Scientist: The target is carbon monoxide dehydrogenase from Mycobacteriales. Its site combines a largely hydrophobic helical surface with neighboring strands and loops.

The target sequence is: MNFDGTRLVEASPETTWDAIAEPATFLGLIPVVQDVSVQSSGEIRARCVFPLGLGKLHLTARVKCVERTPGESARFAGTALGDGVHVTFDNRIVLGAAPDPNSTTLRWTASVVLRGPVVGMTQHVAPLLVSQQIDTAFAAFVSHLGSV

The starting minibinder is: QSRLRREQEARDLKILKAILEDMKHYYKSMRHHHHHFSKEEKFDARLFLNFLISAFEILRRRHPDNGGNPEARKLFEEIEEEIKEIL

Colleague: The complexes are modeled, so every structure and binding outcome here is a prediction rather than a measurement.

Scientist: The first step changes I to L at position 15, in the binder's first helix, where isoleucine touches target L128. What happens?

Colleague: It is predicted to be neutral, so the start remains the running best. Leucine meets target H124 instead, apparently an even trade.

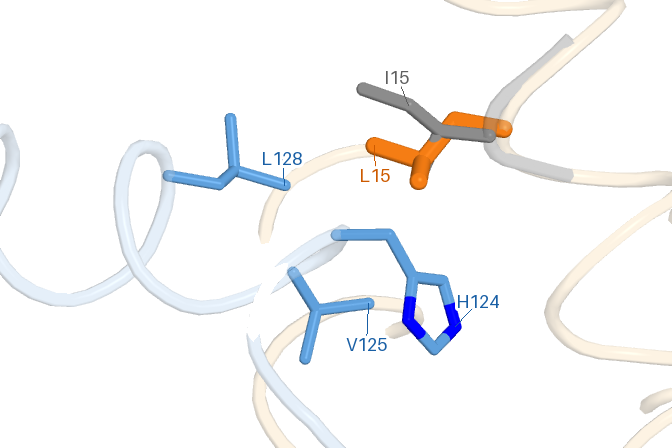
I to L at position 15, with the old side chain gray, the new one orange, and target H124, V125 and L128 blue. Here and below, any dashes link polar atoms that lie close in one sampled model; some don't hold up in repeat predictions, and the text doesn't count them.

Scientist: What about Q to S at position 1, A to R at 18 and F to A at 51? Q1 has no lasting contact, A18 touches target H124, and F51, in the second helix, meets target L52, V118, T122 and L129.

Colleague: The calculation favors them, making this the running best. S1 stays free, R18 keeps the H124 contact, and A51 only grazes the target. Removing the bulky ring may ease crowding, but no single mutation can take the credit.

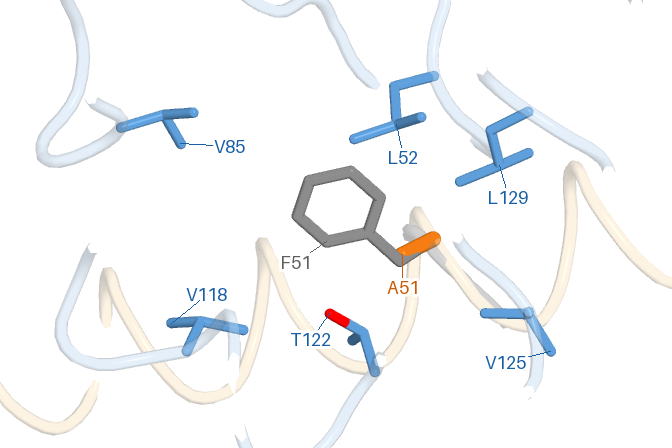
F to A at position 51, with target L52, V85, V118, T122, V125 and L129.

Scientist: And P to A at position 64, a loop residue with no stable target contact?

Colleague: That is predicted to be beneficial and joins the running best. Alanine also stays off the target, while binder L52 loses contact with target V125. The contacts don't explain the gain.

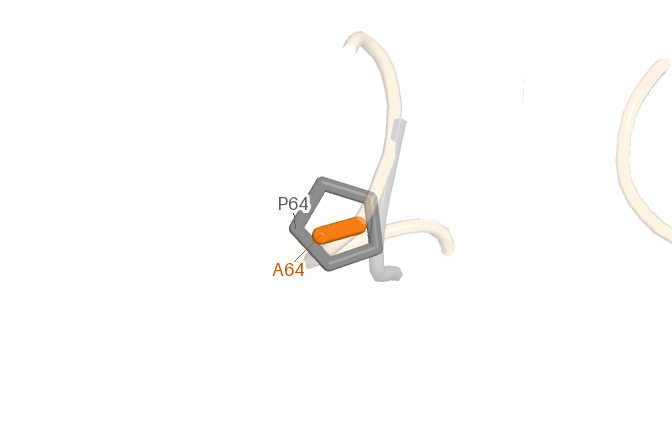
P to A at position 64, with no target residue close enough to draw.

Scientist: Next come I to H at position 15, I to A at 19 and S to T at 54. The isoleucines touch target L128 and V125 respectively, and S54 hydrogen-bonds to the target's G53 backbone.

Colleague: The calculation disfavors this set, so it is dropped. H15 shifts to target H124, which loses its hydrogen bond with binder D22, and A19 scarcely reaches V125. T54 keeps its bond and adds target L52 and L129. Thinner hydrophobic packing from the first helix may contribute.

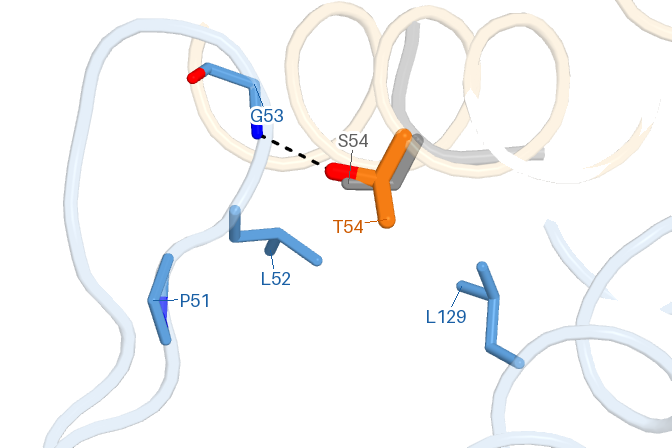
S to T at position 54, with target P51, L52, G53 and L129.

Scientist: How does E to K at position 21 fare? This first-helix glutamate has no regular target partner.

Colleague: The prediction is neutral, and E21 stays. Lysine finds no partner either, probably why reversing the charge matters little.

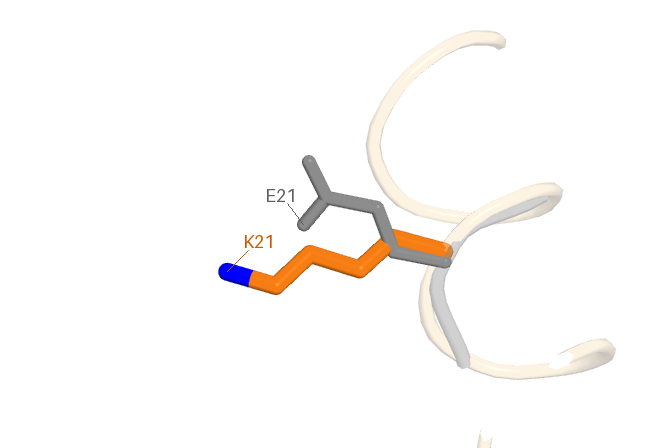
E to K at position 21, with no target residue near enough to show.

Scientist: Take E to D at position 9, E to W at 57 and E to K at 80, one per helix, none steadily touching the target.

Colleague: Together they are predicted to be neutral and aren't kept. W57 reaches target G53 and L54, perhaps offset by binder F48 losing target V118. The others remain outside the interface.

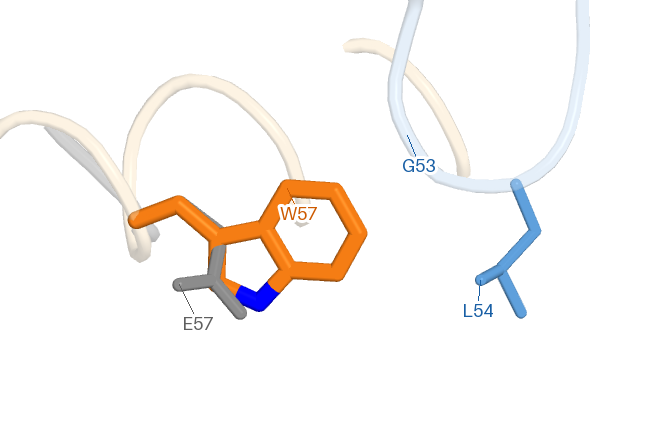
E to W at position 57, with target G53 and L54.

Scientist: What of D to N at position 22, F to I at 48 and R to F at 62? D22 hydrogen-bonds to target H124, F48 rests on target V118, M121 and T122, and R62 brushes target L128.

Colleague: These are predicted to be deleterious and are discarded. I48 keeps the same partners, F62 has no stable one, and N22 loses the hydrogen bond. A carboxylate may suit that histidine better than an amide, though this step doesn't isolate it.

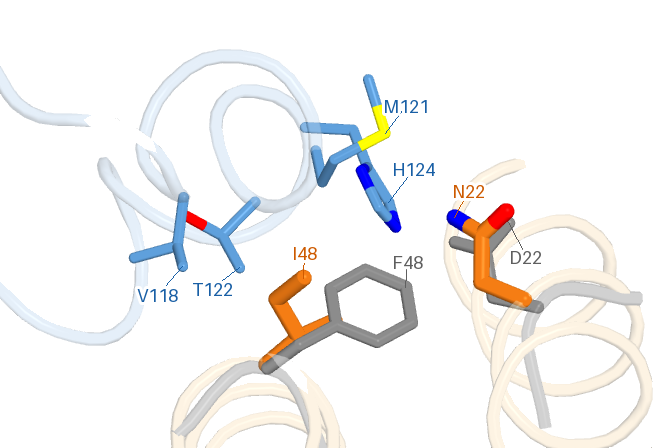
F to I at position 48 and D to N at 22, with target V118, M121, T122 and H124.

Scientist: Now I to L at position 15, N to L at 50 and A to L at 55. I15 touches target L128, and A55 target V125. N50 lies along target L52 to L54, hydrogen-bonding to the G53 and L54 backbone.

Colleague: The calculation strongly disfavors them, and the running best stands. No reliable bound arrangement emerges. Leucine cannot make asparagine's side-chain hydrogen bonds and may be too large at 55, so either could be responsible.

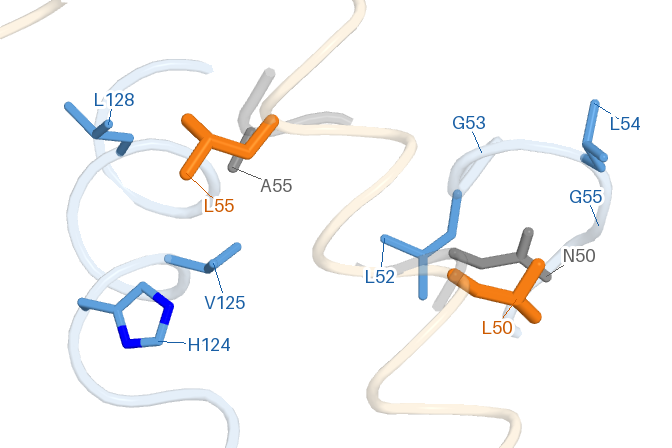
N to L at position 50 and A to L at 55, with target L52, G53, L54, G55, H124, V125 and L128.

Scientist: And F to V at position 43, L to Q at 59 and L to F at 87? The originals touch target D83, L128 and L54, respectively.

Colleague: That combination is predicted to be strongly deleterious and is dropped. V43 loses its contact, while Q59 and F87 keep theirs. A polar amide against hydrophobic L128 could be costly, but the effects can't be separated.

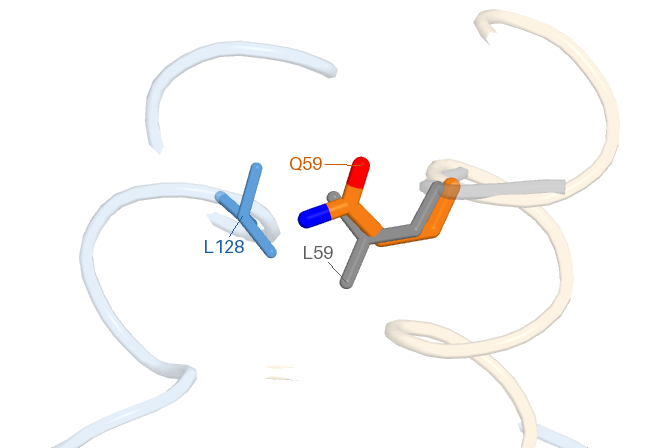
L to Q at position 59, with target L128.

Scientist: Suppose I to L at position 15 returns alone, on the current running best, where I15 still touches target L128.

Colleague: It is again predicted to be neutral, and isoleucine stays. Leucine makes the same switch to target H124.

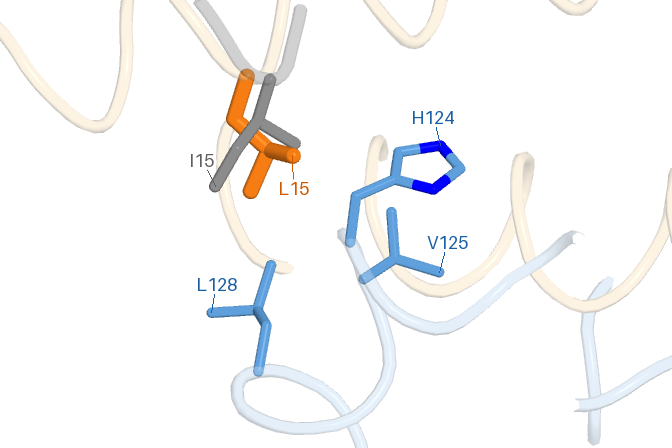
I to L at position 15, with target H124, V125 and L128.

Scientist: What about D to Y at position 44, which sits against target V118?

Colleague: The calculation has no preference, so D44 remains. Tyrosine adds target G84 and P117, suggesting that extra coverage here is worth little.

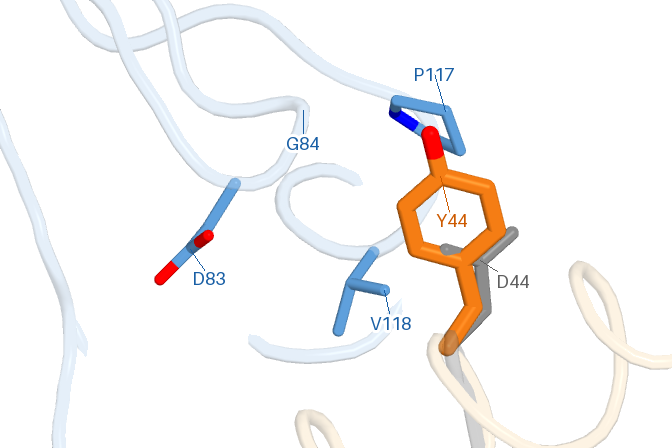
D to Y at position 44, with target D83, G84, P117 and V118.

Scientist: Consider F to M at position 43, L to M at 47 and I to L at 53. F43 meets target D83, L47 target V118, and I53 target G53 and L54.

Colleague: The predicted effect is neutral, and none is kept. M43 loses D83 while M47 gains it, and the leucine at 53 retains its partners. Preserving hydrophobic character may be enough.

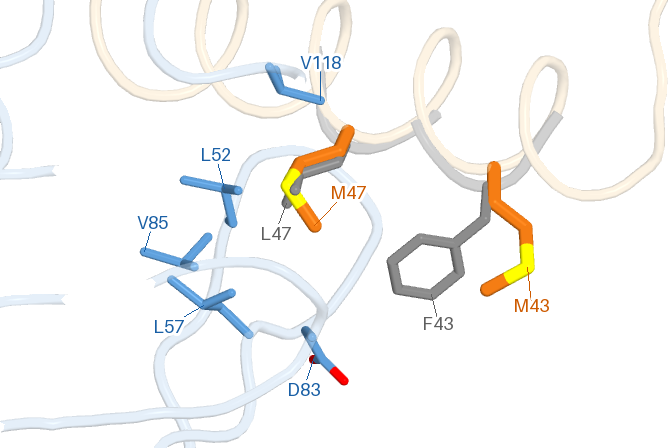
L to M at position 47 and F to M at 43, with target L52, L57, D83, V85 and V118.

Scientist: And L to Q at position 47 alone, replacing that leucine against target V118?

Colleague: It is predicted to be neutral, leaving L47 in place. Glutamine keeps V118 and hydrogen-bonds to the target's D83 backbone, perhaps just repaying the cost of shedding water.

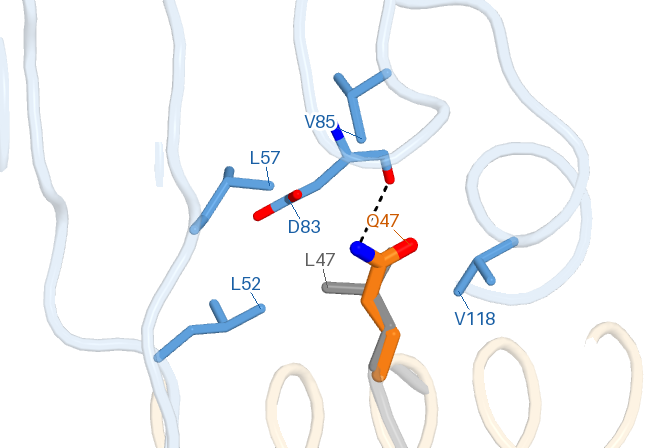
L to Q at position 47, with target L52, L57, D83, V85 and V118.

Scientist: Next are I to M at position 15, L to I at 47 and S to V at 54. Their present target partners are L128, V118 and the G53 backbone, respectively.

Colleague: They are strongly disfavored by the calculation and set aside. M15 adds target V125, and I47 keeps V118. V54 touches target L52 and L129 but loses the hydrogen bond. Binder N50 trades its backbone bond with target G53 for a bond to L52, and binder I53 leaves the target loop. Branched valine may be disturbing that loop's fit.

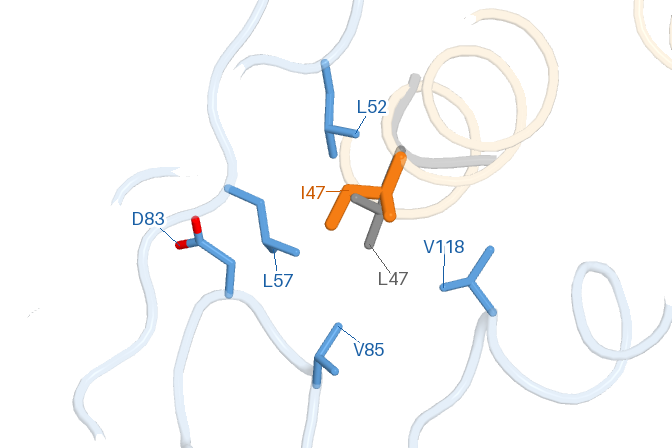
L to I at position 47, with target L52, L57, D83, V85 and V118.

Scientist: How about A to V at position 51, where alanine skims target L52, T122, V125 and L129?

Colleague: The prediction is neutral, so A51 stays. Valine sits more fully against L52, T122 and L129, yet filling this space seems unnecessary.

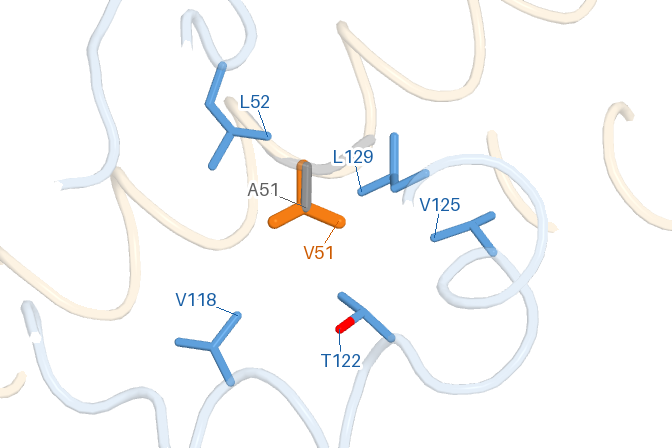
A to V at position 51, with target L52, V118, T122, V125 and L129.

Scientist: And A to S at position 51, starting from those same light contacts?

Colleague: It is neither favored nor disfavored by the calculation, and isn't kept. Serine rests on target T122, so a small polar group appears acceptable.

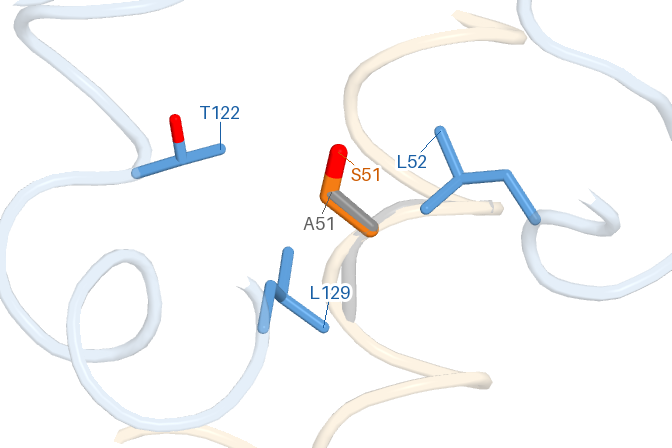
A to S at position 51, with target L52, T122 and L129.

Scientist: Take D to L at position 44, A to I at 51 and S to A at 54. D44 touches target V118, A51 has its glancing contacts, and S54 bonds to target G53.

Colleague: They are predicted to be neutral, leaving the running best unchanged. L44 adds target P117, I51 meets target L52 and T122, and A54 touches that same leucine. Serine's hydrogen bond seems dispensable here, so the earlier trouble with threonine and valine may involve their branched shape.

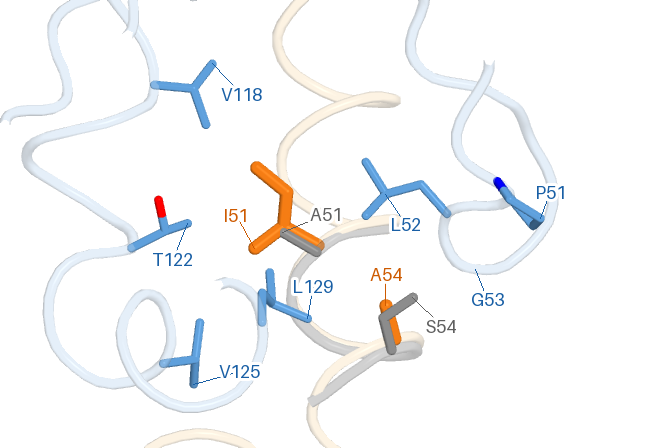
A to I at position 51 and S to A at 54, with target P51, L52, G53, V118, T122, V125 and L129.

Scientist: What happens with A to F at position 55, which faces target V125?

Colleague: It is predicted to be strongly deleterious and is rejected. The binder can't be placed with confidence, probably because the ring doesn't fit between the helices.

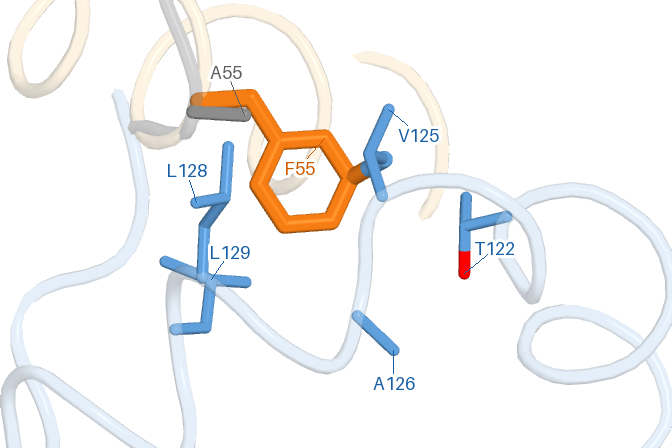
A to F at position 55, with target T122, V125, A126, L128 and L129.

Scientist: And A to V at position 55, against the same target V125?

Colleague: The calculation disfavors it, though less severely, and A55 stays. Valine adds target L128 and L129, but binder I15 loses L128 and binder I58 loses L129. Even modest bulk seems to wedge the helices apart.

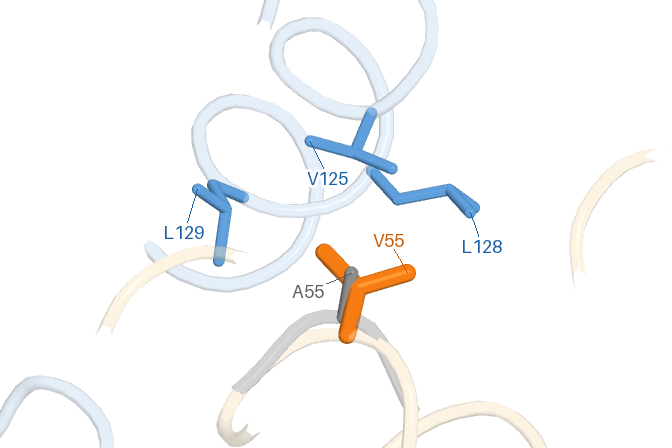
A to V at position 55, with target V125, L128 and L129.

Scientist: Which design is best overall?

Colleague: The one carrying Q to S at position 1, A to R at 18, F to A at 51 and P to A at 64. It is predicted to bind better than the start, with a confidently modeled interface.

Its sequence is: SSRLRREQEARDLKILKRILEDMKHYYKSMRHHHHHFSKEEKFDARLFLNALISAFEILRRRHADNGGNPEARKLFEEIEEEIKEIL

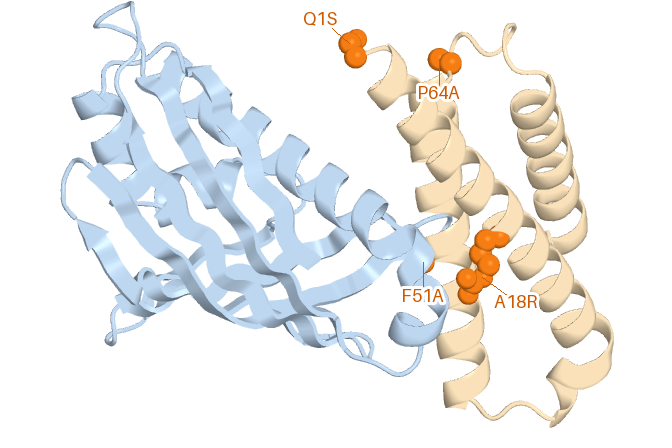
The final complex, with the target pale blue, the binder pale orange and side chains that differ from the start as orange spheres.

Scientist: So what does this target want from a binder?

Colleague: The predictions favor hydrophobic side chains along the target's helical surface from V118 to L129, supplied by binder I15, I19, L47, F48, I58 and L59. The clearest preference is a small alanine at 55, against target V125. Position 51 accepts alanine, serine, valine or isoleucine, while extra contacts at 44 and 47 bring no predicted gain.

Combined mutations suggest, less firmly, keeping binder D22 for target H124, and binder N50, I53 and a small unbranched residue at 54 for the target's G53 and L54 loop. The predictions argue against bulk at 55 above all, and more tentatively against phenylalanine at 51, branching at 54 and a polar residue at 59.